The starting design was a helical minibinder of 93 residues, modelled against an HTH merR-type domain-containing protein from Actinomycetota. All structures here were computed, and each change in binding reflected how a structure prediction model scored that variant's interface, not a measurement.

Target sequence: MVSPNDGMPSPARAVYAISVAAELAGIGVQTLRLYEQHGLLTPERSAGGTRRYSGDDLTRLHRITALTGEGVNLNAVARILELEDTVARLRAERDRLRGKSE

Starting binder sequence: SKEGMRMLRGDKAEAKELLKKIYARAPGKHKKAVKEIMKLVEKGTQESMVKAIKKVNPLFRAVDPKLRKVRGLISELHKAIINFLTILAQMLQ

The binder's helix 4 supplied most of the interface. At one end, R71 formed a salt bridge with target E70, and further along H78, K79 and I82 lay against the target's helical surface from G55 to H62. Binder N83, T86, I87 and Q90 met the target loop between P9 and Y16. From helix 3, K54 paired with target E23, while N57 and R61 hydrogen-bonded to the target backbone from L24 to G26. On helix 1, E3 and M7 rested against target M8 and P9.

The first round made D11→Y in binder helix 1, and it outperformed the starting design in silico. The aspartate had no consistent contact with the target, whereas the tyrosine grazed target P11. Aromatic rings pair well with proline, though so light a touch was at most a partial explanation. Binder R61 also stopped leaning on target G26. This variant became the baseline, the design on which further substitutions were made and judged.

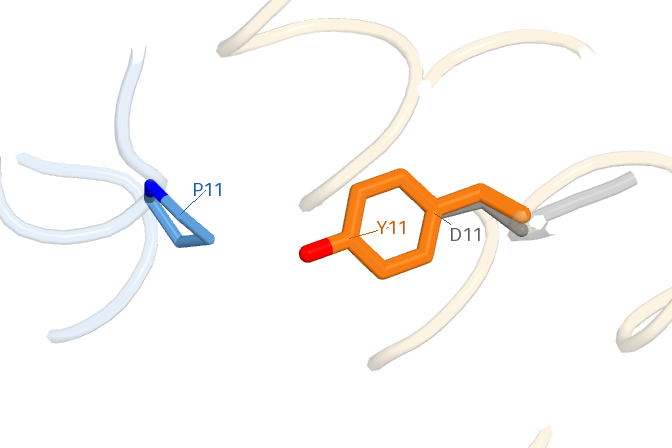
Binder D11→Y beside target P11, with the old side chain in gray, the new one in orange and the target in blue. Here and below, any dashes link polar atoms that lie close in one sampled model; the text follows the consensus of the predictions, so the two can differ.

Next, T86→M in helix 4 was expected to hurt binding badly. The threonine had nestled among target P11, Y16 and G55, hydrogen-bonding to Y16 through both its side chain and its backbone. With methionine, which is longer and has no hydroxyl, the binder could not be placed reliably.

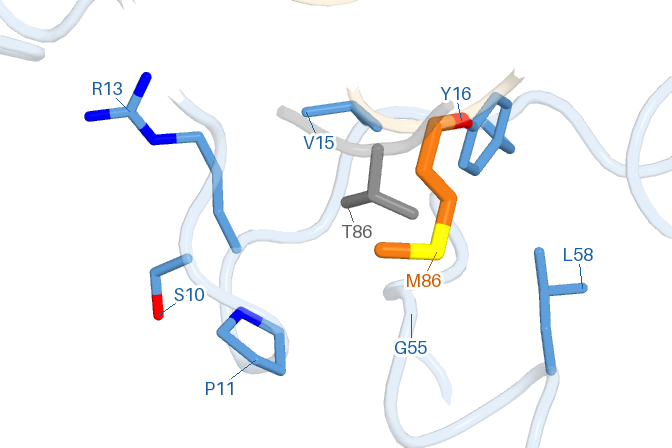
Binder T86→M among target residues including P11, Y16, G55 and L58.

Round three tried T86→A, which was far inferior to the baseline by the score. Alanine kept the backbone hydrogen bond and still touched target Y16, but gave up the side-chain bond and the contacts with P11 and G55. Excess bulk therefore could not be the only hazard at this position.

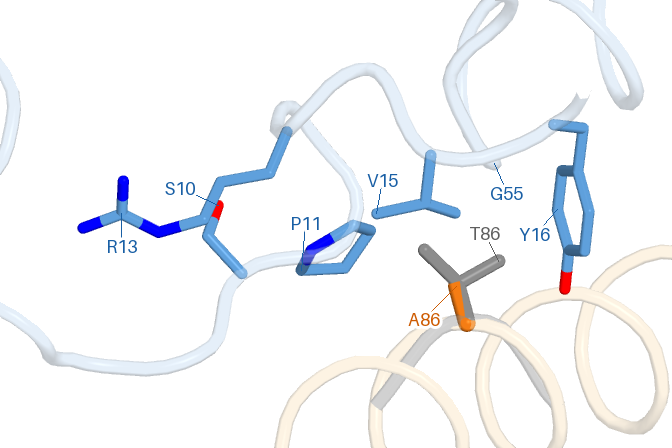
Binder T86→A, with nearby target residues including P11, Y16 and G55.

With T86→Y, the design was expected to be a much weaker binder. No trustworthy pose emerged. Tyrosine does offer a hydroxyl, but at the tip of a large ring, probably too far out to reproduce threonine's bond to target Y16.

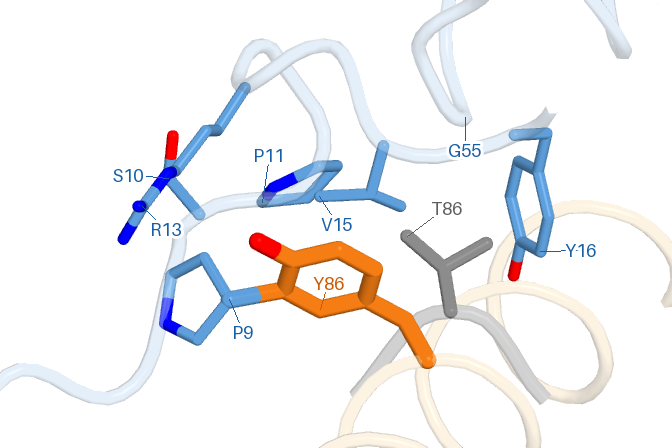
Binder T86→Y near target G55 and loop residues including P11 and Y16.

In helix 1, M7→W underperformed the baseline in silico. Methionine had rested against target P9, while tryptophan only brushed M8 and P9. The rigid ring may have followed the loop's contour less closely than a flexible chain did.

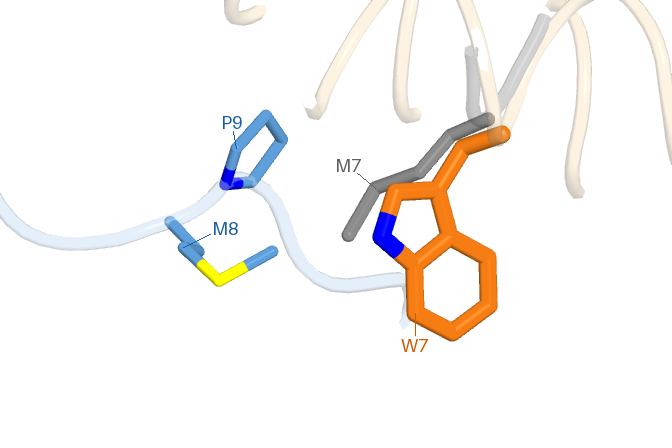
Binder M7→W beside target M8 and P9.

The substitution E3→D, a turn earlier in that helix, was expected to make little difference. Both acidic residues touched target M8, so shortening the side chain preserved the charge and the contact. The baseline kept E3.

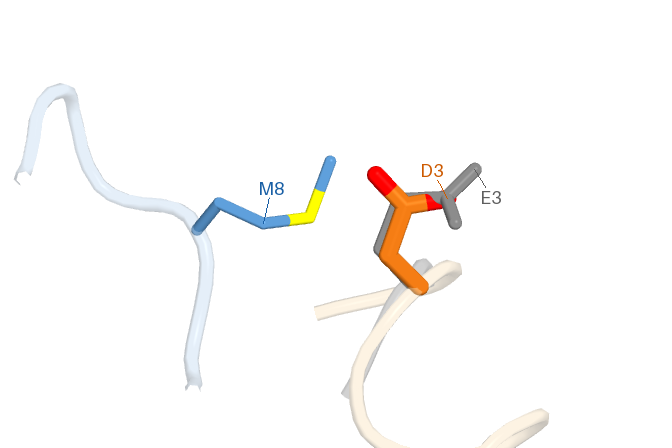
Binder E3→D next to target M8.

Round seven introduced Q90→M in helix 4 and was markedly inferior by the score. Glutamine had lain against target P9, R13 and V15 and hydrogen-bonded to the backbone of S10. Methionine touched P9, S10 and R13, but lost V15 and the bond. Since the two side chains are similar in size, the amide group was probably what mattered.

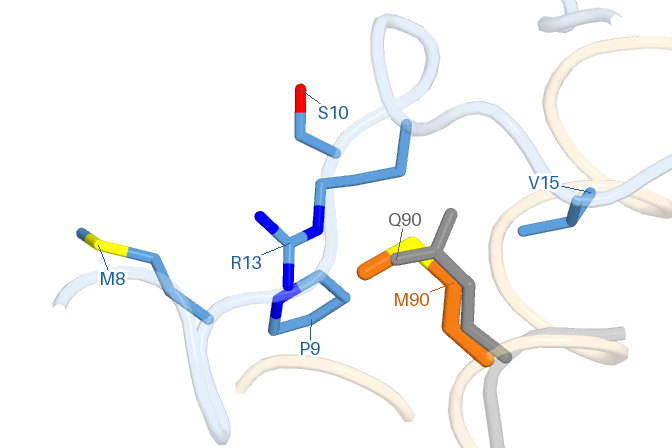
Binder Q90→M with target M8, P9, S10, R13 and V15.

The variant carrying T86→H underperformed severely in silico. Its placement on the target was too uncertain for contacts to be read. Histidine can form hydrogen bonds, but its ring presumably could not match threonine's compact fit between target P11, Y16 and G55.

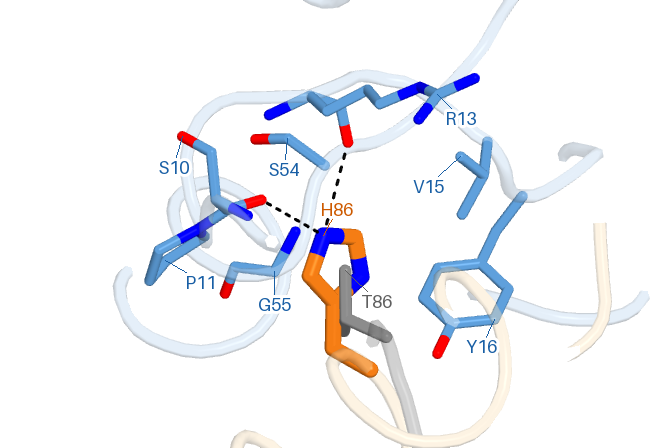
Binder T86→H among target residues including P11, Y16, S54 and G55.

Round nine made K79→R, also in helix 4, and it was expected to help. Arginine lay against target T59 just as lysine had. It kept the positive charge and offered a broader, flatter tip, but the contacts showed no clear cause for the gain. R79 joined Y11 in the baseline.

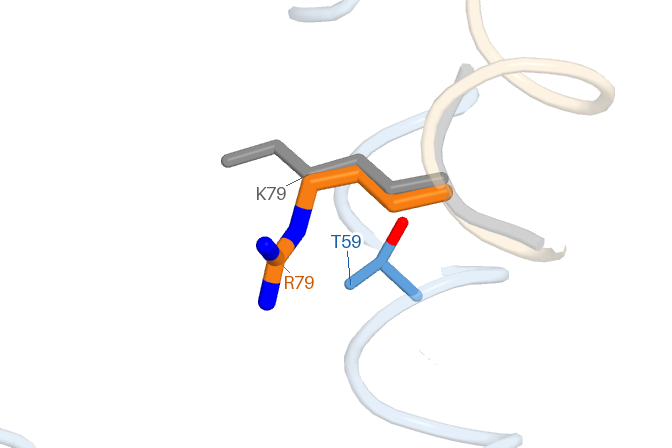
Binder K79→R beside target T59.

On that background, Q90→F was expected to give a far weaker binder. The ring retained glutamine's contacts with target P9, R13 and V15 and reached G7 and M8 as well, while the backbone of binder L85 gained a hydrogen bond to target Y16. Like methionine, however, phenylalanine lost the bond to the target's S10 backbone, suggesting that wider nonpolar contact could not replace it.

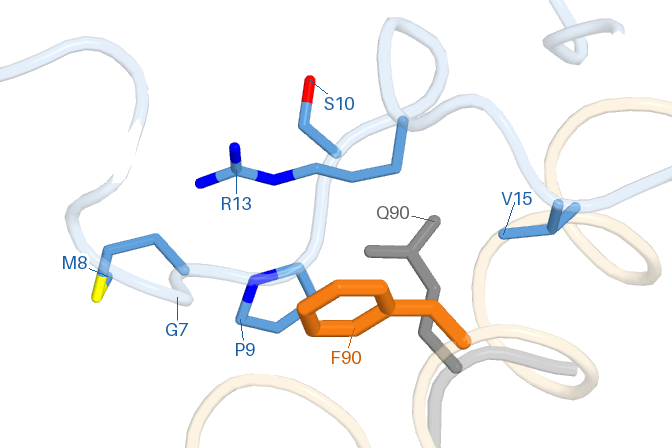
Binder Q90→F with target G7, M8, P9, S10, R13 and V15.

Then came H78→F in helix 4, roughly level with the baseline by the score. Phenylalanine kept histidine's contact with target H62 and added L58, and binder I53 and I82 settled against target L24. Meanwhile, binder S75 lost a hydrogen bond to target H62, and R61 traded its bond to the target's G26 backbone for one to T65. Gains and losses may have cancelled, and H78 stayed.

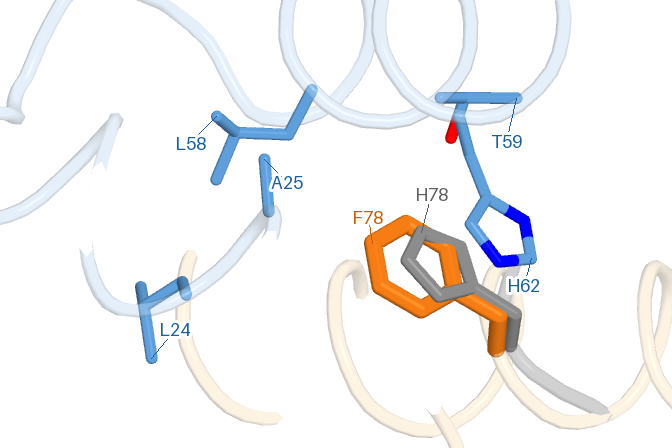
Binder H78→F with target L24, A25, L58, T59 and H62.

In round twelve, R6→W in helix 1 was expected to hurt. Neither side chain engaged the target consistently, and the only new interaction was a hydrogen bond from the backbone of binder L85 to target Y16. The contacts left the decline unexplained.

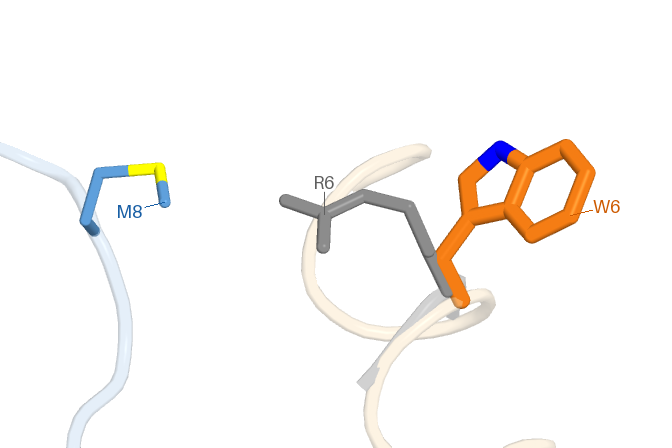
Binder R6→W, shown with target M8.

At the neighbouring position, M7→F underperformed in silico by a wide margin. Phenylalanine touched target M8 in addition to P9, and hydrogen bonds appeared from binder R61 to target T65 and from the L85 backbone to target Y16. These additions did not account for the drop, but together with the tryptophan result it suggested that aromatic rings suited this position poorly.

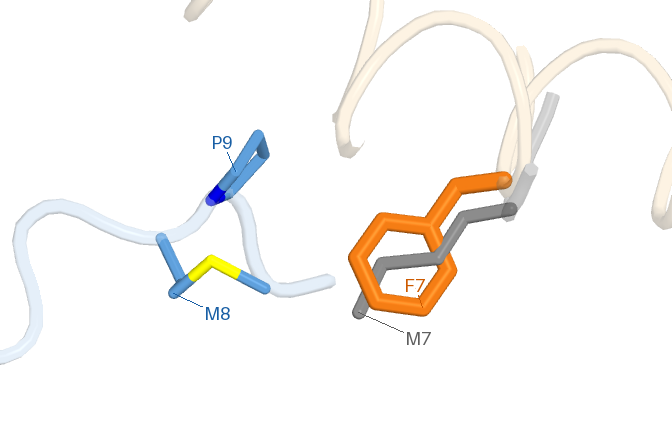
Binder M7→F next to target M8 and P9.

The substitution I53→W in helix 3 proved far inferior by the score. Isoleucine had only skimmed target L24, whereas tryptophan pressed against L24 and L58 and hydrogen-bonded to the L24 backbone. However, binder N57 and R61 lost their bonds to the target backbone from L24 to G26, with N57 turning to target H62. The large ring seemed to have won its contacts by disturbing its neighbours.

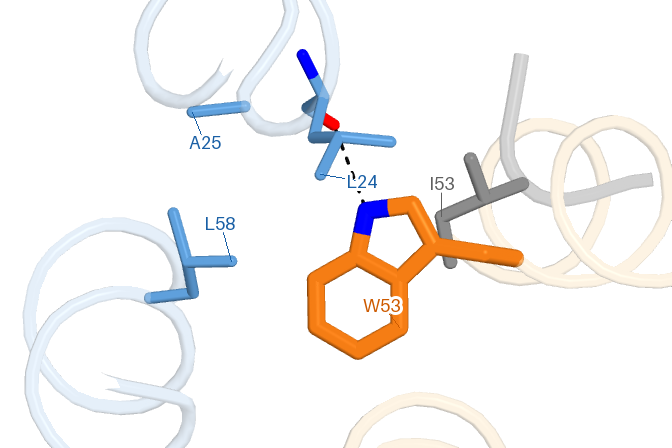
Binder I53→W with target L24, A25 and L58.

With L67→D, in the loop between binder helices 3 and 4, the design was expected to be a stronger binder. Neither residue made lasting contact with the target, and binder R61 lost its bonds to the backbone of target A25 and G26, so the contacts offered no explanation. Aspartate is common in turns and might have favored a useful loop shape. D67 entered the baseline.

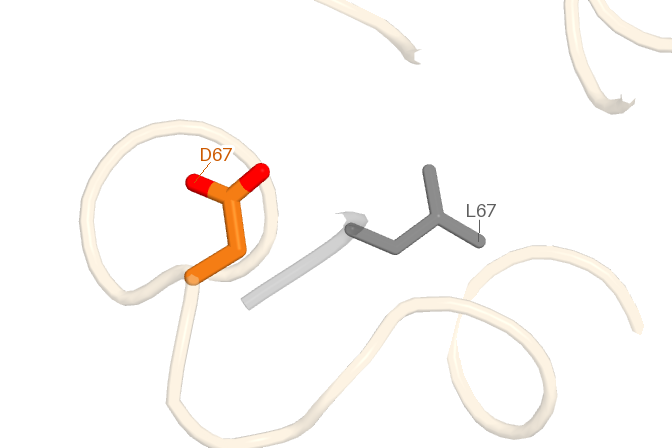
Binder L67→D, with the old binder laid onto the new pose and no target residue near enough to draw.

Round sixteen tested T86→V, which was expected to hurt greatly. The model found no dependable placement for the binder. Valine has nearly the shape of threonine, with a methyl in place of the hydroxyl, so this comparison pointed most directly to the side-chain hydrogen bond with target Y16.

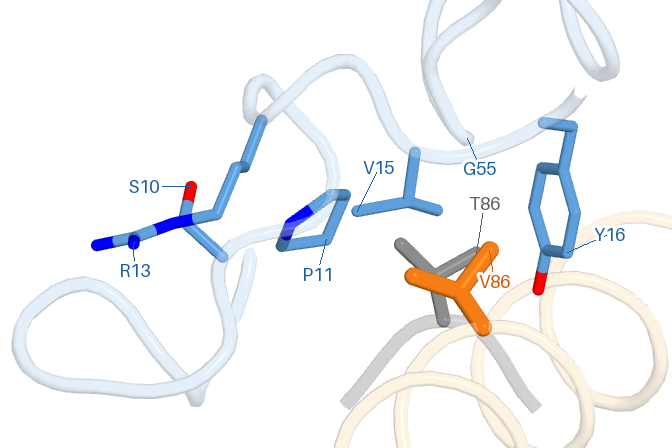
Binder T86→V amid target S10, P11, R13, V15, Y16 and G55.

The best design overall carried D11→Y, K79→R and L67→D. It far outperformed the starting design in silico, and its interface was predicted with confidence.

Final binder sequence: SKEGMRMLRGYKAEAKELLKKIYARAPGKHKKAVKEIMKLVEKGTQESMVKAIKKVNPLFRAVDPKDRKVRGLISELHRAIINFLTILAQMLQ

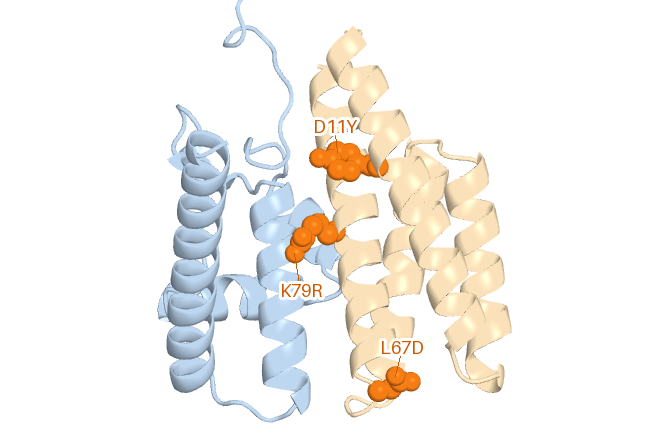
The whole final complex, with the target in pale blue, the binder in pale orange and the side chains that differ from the start as orange spheres.

Above all, the predictions favored a binder that held the target's loop with well-fitted polar side chains from helix 4: threonine at 86, bonded to target Y16, and glutamine at 90, bonded to the backbone of target S10. Every replacement tried at either position was expected to weaken binding sharply. The salt bridges from binder K54 and R71 and the nonpolar contacts of V50, F60, I82 and I87 were present in both the starting and final models, though no substitution tested them.

Elsewhere on the binder, the predictions preferred arginine at 79, tyrosine at 11, aspartate at 67 and flexible methionine at 7. They tolerated either acidic residue at 3 and either histidine or phenylalanine at 78. They disfavored tryptophan at 6 or 53, large aromatic rings at 7, and giving up the side-chain hydrogen bonds at 86 and 90 for more nonpolar surface.